# Reading the interface between a minibinder and ImmA

Our target is ImmA, a zinc-dependent peptidase of the M78 family from Rhizobiaceae: MLDEWGTIKSGMNLLPVDVAAIITRLGILYREEPMPREQSGYFRKQGSFFEIGVNSLESPQRKRFTAAHELGHYVLHRDMLEEGEHFDRLFGAAAKANPAYPFAPLHEIQANRFAADILMPADRVIQDFRQLEDLAGVAARYGVSRRAMRIRLESLGQLVPLD

And here is our starting design, an 87-residue minibinder: MTYTEEQLKEFIKKLEARTPEETIADPELFKEVLDVFQFLTDFFEENGFMDIFTTDDDSNIGFVNAAYKAQTLALTVIEAALRLAAQ

Computed backbone of the complex, before any changes:
Amino acid sequence: MLDEWGTIKSGMNLLPVDVAAIITRLGILYREEPMPREQSGYFRKQGSFFEIGVNSLESPQRKRFTAAHELGHYVLHRDMLEEGEHFDRLFGAAAKANPAYPFAPLHEIQANRFAADILMPADRVIQDFRQLEDLAGVAARYGVSRRAMRIRLESLGQLVPLD
Amino acid sequence: MTYTEEQLKEFIKKLEARTPEETIADPELFKEVLDVFQFLTDFFEENGFMDIFTTDDDSNIGFVNAAYKAQTLALTVIEAALRLAAQ
């Protein structure tokens, strides 16, 4: 029997990381549905259950990041939600205009880091980049954009040549 | 307050030379951590963190790389400070 982190780590063994499968195995309801352009996803509490939704109109890479971001809120911040509350992932001015937003900017940044850590595990991504020496190839293996992979590798102290 | 790419690189160098505990113990540096963190939080909120990570527009990649690394370092220091305050 795996605990919560064991379930997450087990799901990270295959690339690209199937975040939806991890979410489902944790007993969290996962939905993909069309949303307004300014909304990428949501995380909400329904009694003893949680739900994560992602905007079905977005690219596969963006949906994967959103799902991982919302999973971060589940792992790190779920105790901050009251029953029936929800959090919509909003952008720019729409995010600032929502006074019911339950997470502070600090918690959003934590969820972003969690998403990067799950999708691009530091030790594996460094090993693969050093072996392949091909930014586009490594990005494709992990199911992220070239830009996301470059930013990740540089944050981990790796020198990424210009293509 | 605003920061340039070069100011962010200088900030990164200062934090990389220290442990989080050493940074917290320096009041002027810790204030800088909080100021930089707030600026980068506003930057990523206005520009959309997910848009930055999923676009293929490289026009400001140097600044974005510095911003992301600076935010990650600042977050680590802030988390350490919060842990110390909770003891």

The site is mostly helical. On the target, one stretch presents Arg62 and Phe65, another Leu106, Ile109, Gln110 and Arg113, and another runs from Ser145 through Arg147 and Ile151 to Ser155. The binder meets them with its third, fourth and fifth helices and the loop joining the latter two.

Every structure and every change in binding here is computed, not measured. We compare each candidate with the working design, meaning the best one so far. Replacements are always in the binder.

## From the third helix to the fifth

Let's begin in the third helix, where Glu45 makes a backbone hydrogen bond to the target's Gly92 and rests against its Lys96. It is Glu45Pro that is being evaluated, and the result is predicted to bind more loosely than the working design. Proline only grazes Gly92, and several contacts elsewhere disappear. It has no amide hydrogen and restricts the backbone, so it may be disturbing the local structure.

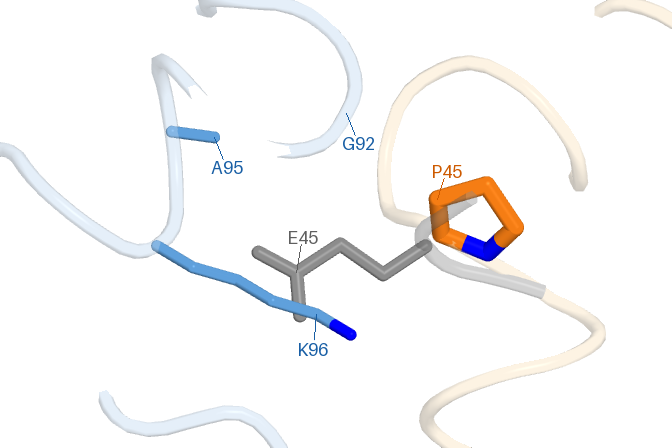
Glu45Pro beside the target's Gly92 and Lys96, with the old side chain gray, the new one orange and target residues blue. Dashes in these pictures mark polar contacts in a single prediction; the text counts only contacts that most of the models share.

In the fourth helix, Met50 lies against the target's Phe65 and His69. Met50Thr is expected to lower affinity sharply. Threonine keeps Phe65 but loses His69. A short, branched, polar side chain probably cannot fill the space that flexible, nonpolar methionine does.

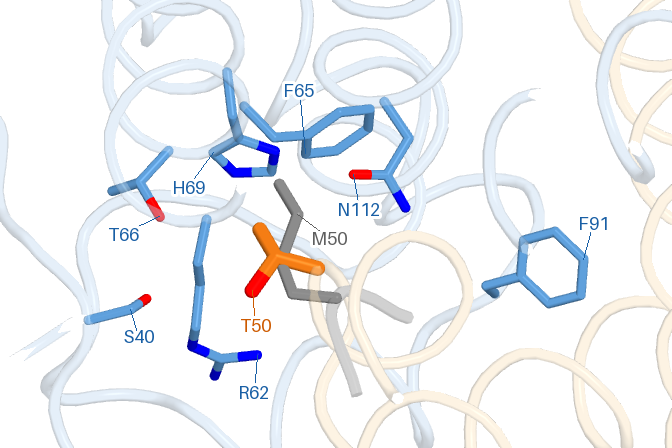
Met50Thr among the target's Arg62, Phe65, Thr66 and His69.

Now to the fifth helix, where Ile61 nestles among the target's Arg147, Arg150 and Ile151. Ile61Lys on the binder: predicted binding is down against the working design. The lysine gives up that packing and puts a positive charge near Arg150, so lost nonpolar contact and repulsion are both plausible causes.

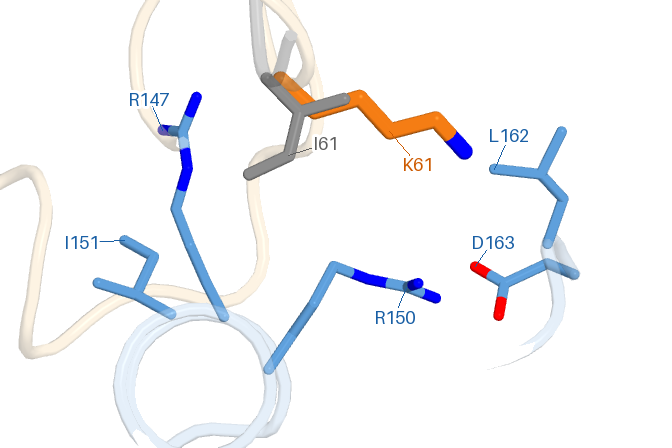
Ile61Lys with the target's Arg147, Arg150 and Ile151.

Leu34, in the third helix, has no lasting contact with the target. The Leu34Glu variant is predicted to gain affinity, and it becomes the working design. Glutamate makes no steady contact either. Elsewhere, the binder's Lys69 picks up the target's Ser155, while the binder's Met50 lets go of His69. These shifts don't clearly explain the gain.

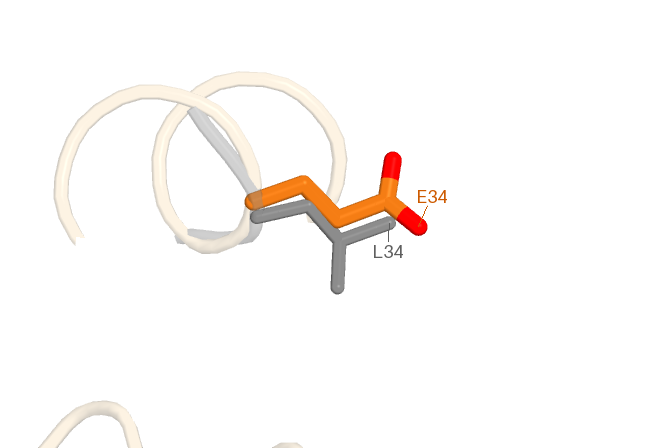
Leu34Glu, with no target residue near enough to draw.

## Along the fifth helix

The binder's Asn65 leans on the target's Glu154. Assuming the binder acquires Asn65Glu, the modelled complex is about as stable as before, so we keep asparagine. Glutamate touches the target's Ile151 and forms a salt bridge with its Arg150, but it also sits close to the negative Glu154. Attraction and repulsion may simply cancel.

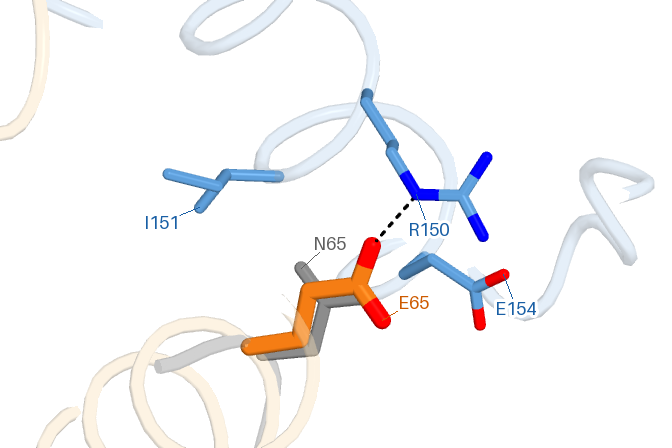
Asn65Glu with the target's Arg150, Ile151 and Glu154.

Farther along, Leu75 sits against the target's Ile109, Gln110 and Arg113. The computed binding call for Leu75Ala is a large loss. Alanine only brushes the target's Leu106, Ile109 and Arg113. Its lone methyl group presumably leaves a gap that leucine fills closely.

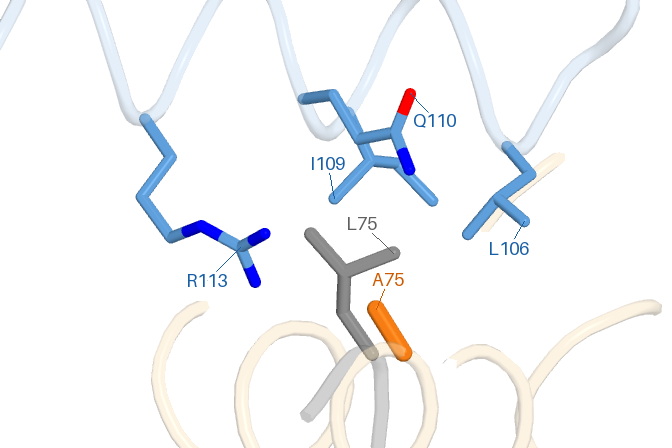
Leu75Ala facing the target's Leu106, Ile109, Gln110 and Arg113.

A turn later, Glu79 hydrogen-bonds to the target's Gln110 and forms a salt bridge with its Arg113. It is Glu79Gln that we evaluate here, and the predicted binding is far looser. Glutamine loses both interactions, keeping only a glancing touch on Gln110. Notice that these side chains are nearly the same size, which points to the negative charge as the important feature.

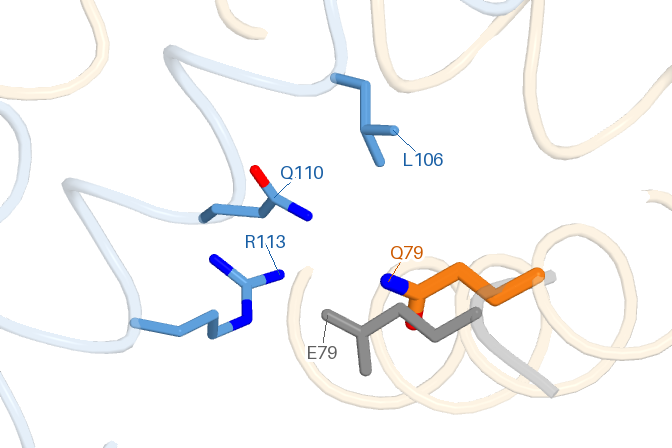
Glu79Gln near the target's Gln110 and Arg113.

## Around the target's Arg146 and Arg147

In the binder's loop, Asp56 hydrogen-bonds to the backbone of the target's Arg146. Asp56Ser is expected to lower affinity. Serine holds no steady contact, and the binder's Asp58 moves its salt bridge from Arg146 to Arg147. Aspartate's longer reach and negative charge probably suit this positive patch better.

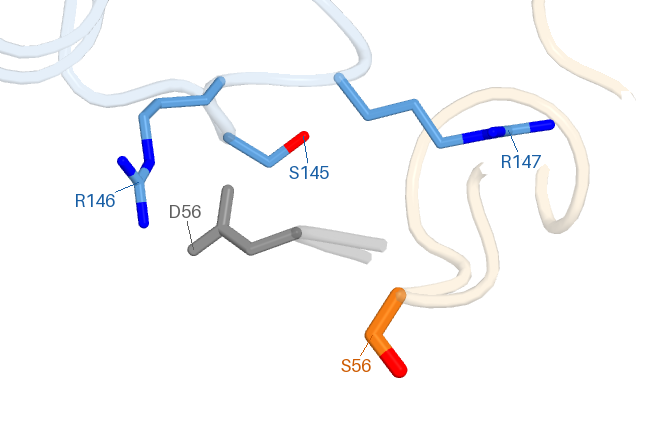
Asp56Ser beside the target's Ser145, Arg146 and Arg147.

Nearby, Ile52 uses its backbone to hydrogen-bond to the target's Arg147. Ile52Trp on the binder: computed binding is far down. Tryptophan keeps that bond and even adds packing against Arg147, but the binder's Val64 loses the target's Ile151. The bulky ring may unsettle the neighbouring fifth helix. An added contact need not mean a better interface.

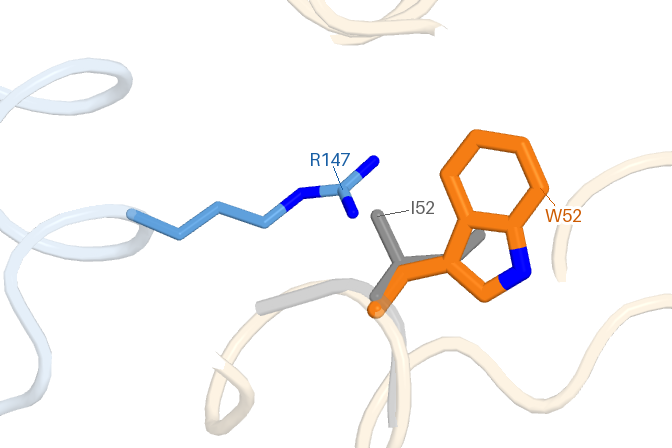
Ile52Trp next to the target's Arg147.

## The middle of the site and its rim

We return to Leu75, with its target partners Ile109, Gln110 and Arg113. The Leu75Met variant is predicted to lose a great deal of affinity. Yet methionine touches all those partners and Leu106 too, so the contacts alone don't explain it. Taken with alanine, this suggests that leucine's particular branched shape matters, beyond its being nonpolar.

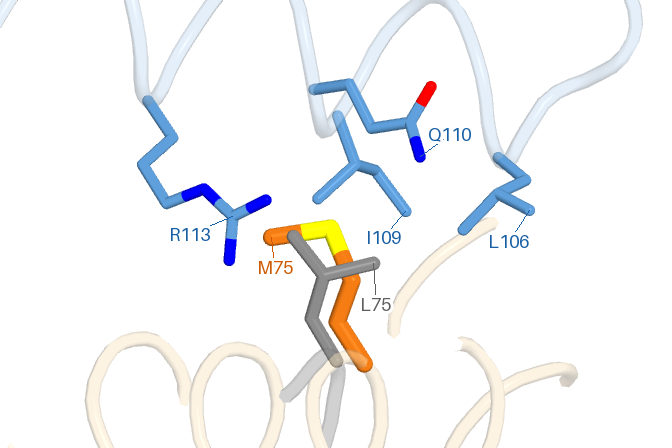
Leu75Met facing the target's Leu106, Ile109, Gln110 and Arg113.

Tyr68, also in the fifth helix, rests on the target's Ile151 and Ser155. Assuming the binder acquires Tyr68Arg, the complex is predicted to be far less stable. No reliable bound arrangement emerges, so we cannot say what the arginine touches. Trading a broad aromatic ring for a positive charge, on an arginine-rich surface, is a plausible cause.

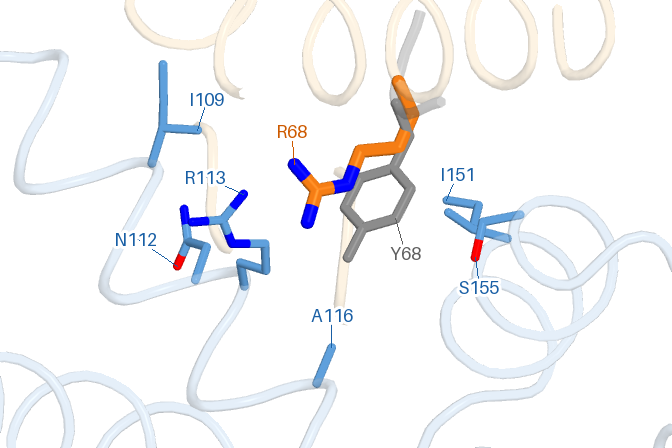
Tyr68Arg with target residues including Arg113, Ile151 and Ser155.

Back at the rim, Glu45 now only skims the target's Gly92 and Lys96. The predicted binding call for Glu45Asp is a loss. Aspartate skims the same residues, so the contacts offer no explanation. Like proline, though less severely, aspartate is a poorer helix former than glutamate, and that may be the common thread.

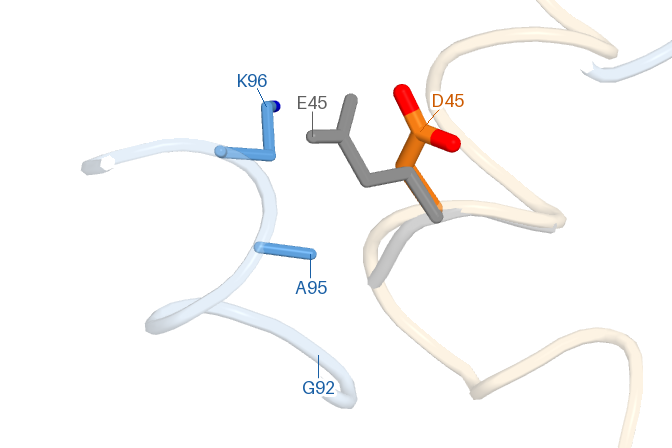
Glu45Asp near the target's Gly92, Ala95 and Lys96.

## The target's arginines and the binder's periphery

Val64, in the fifth helix, touches the target's Ile151. It is Val64Leu that is under evaluation, and it gives a tighter predicted binder, our new working design. Leucine lies against the target's Arg147, a contact the binder's Ile61 gives up, and the binder's Asp56 settles against the target's Ser145 and Arg146. Leucine's extra reach may seat this region better, and it also favors a helix more than valine does.

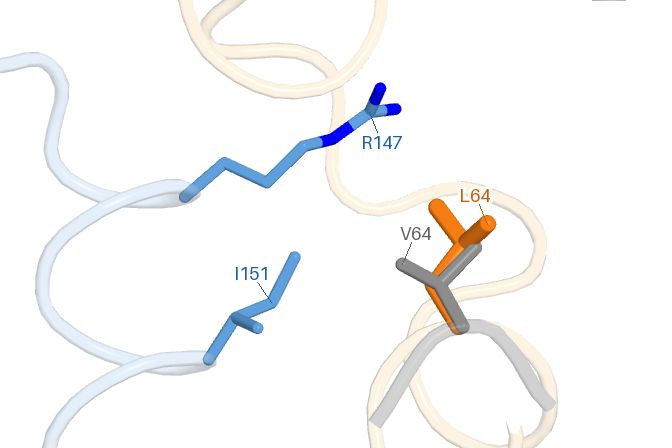
Val64Leu with the target's Arg147 and Ile151.

In the loop, Asp58 is now in only faint contact with the target's Arg146, Arg147 and Arg150. Asp58Glu is expected to leave affinity about intact, and aspartate stays. The longer glutamate forms salt bridges with Arg146 and Arg150. Perhaps they earn little because exposed charges are already well served by water.

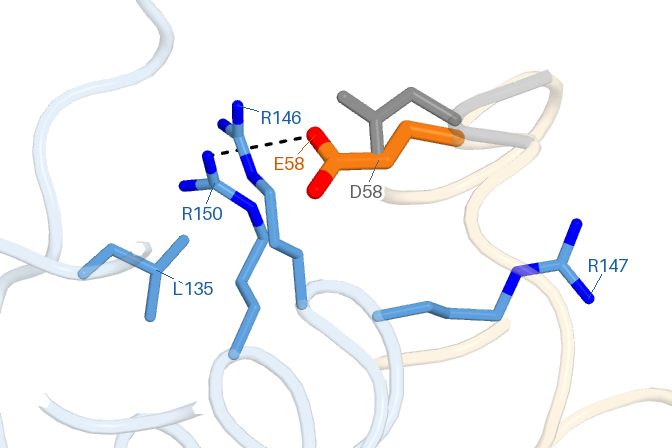
Asp58Glu among the target's Arg146, Arg147 and Arg150.

Thr72, in the fifth helix, has no persistent partner on the target. Thr72Asn on the binder: predicted binding is up, and we carry it into the working design. Asparagine lies against the target's Arg113, which the binder's Leu75 and Glu79 also engage. It probably helps by extending the fit around that arginine.

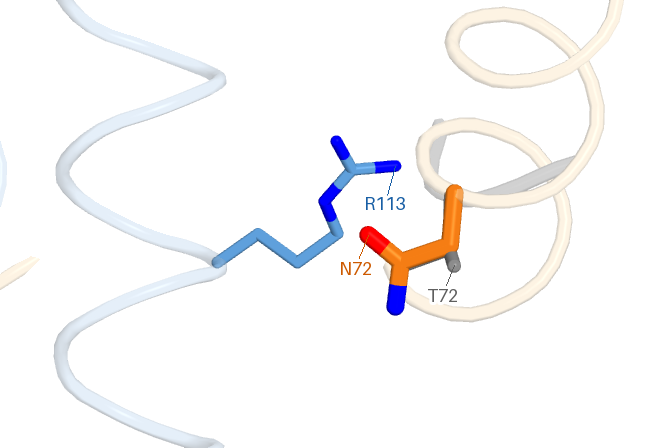
Thr72Asn beside the target's Arg113.

Near the binder's C-terminus, Ala85 makes no regular contact with the target. The Ala85Lys variant is predicted to keep roughly the affinity of the working design, and we retain alanine. Lysine finds no partner either, as we might expect outside the interface.

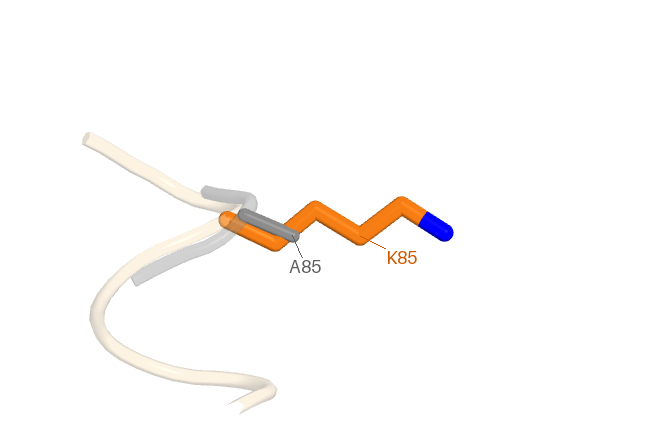
Ala85Lys, with no target residue within drawing range.

We come back to Glu45, which in the current working design has no steady target contact. Assuming the binder acquires Glu45Lys, the modelled complex is about as stable as before, so glutamate stays. Lysine also remains unengaged. Reversing the charge costs nothing evident in this background, and lysine suits a helix, which fits the idea that proline and aspartate act through the backbone.

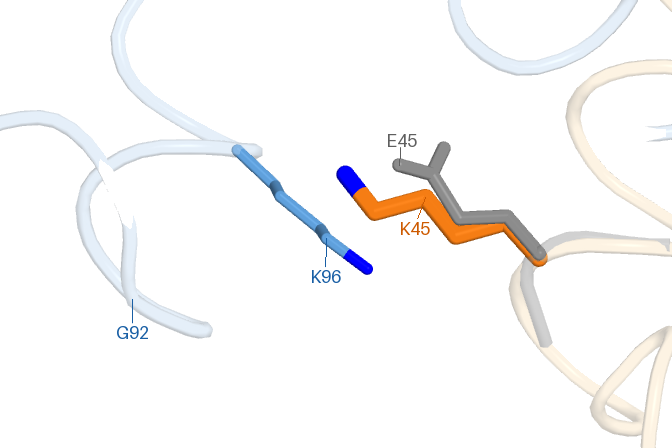
Glu45Lys near the target's Gly92 and Lys96.

## What this target wants

The best design overall combines Leu34Glu, Val64Leu and Thr72Asn. It is predicted to bind far better than the starting design, and its interface is modelled with confidence.

Here is its sequence: MTYTEEQLKEFIKKLEARTPEETIADPELFKEVEDVFQFLTDFFEENGFMDIFTTDDDSNIGFLNAAYKAQNLALTVIEAALRLAAQ

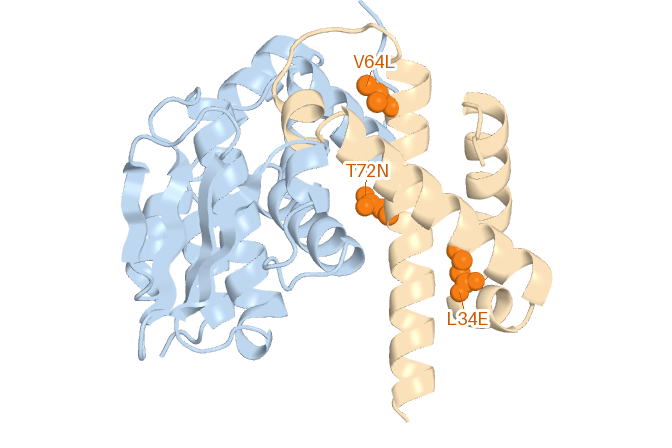
The whole final complex, with the target pale blue, the binder pale orange and the changed side chains as orange spheres.

So what do the predictions favor? They favor well-fitted nonpolar and aromatic side chains on the binder: Met50 against the target's Phe65, Ile61 and Tyr68 around its Ile151, Leu64 along its Arg147, and Leu75 against its Ile109. The binder's Phe37, Phe49 and Phe53 also line the interface, although no candidate tests them.

They also favor well-placed acids and polar groups. The binder's Glu79 pairs with the target's Arg113, with Asn72 alongside, and its Asp56 holds the target's backbone at Arg146 and Arg147. Further salt bridges from binder positions 58 and 65 bring no clear predicted benefit. Away from the contacts, glutamate is preferred to leucine at position 34, for reasons we cannot see.

Finally, the predictions argue against positive charge at binder positions 61 and 68, shorter side chains at 50 and 75, even methionine at 75, a bulky ring at 52, neutral replacements at 56 and 79, and poor helix formers at 45.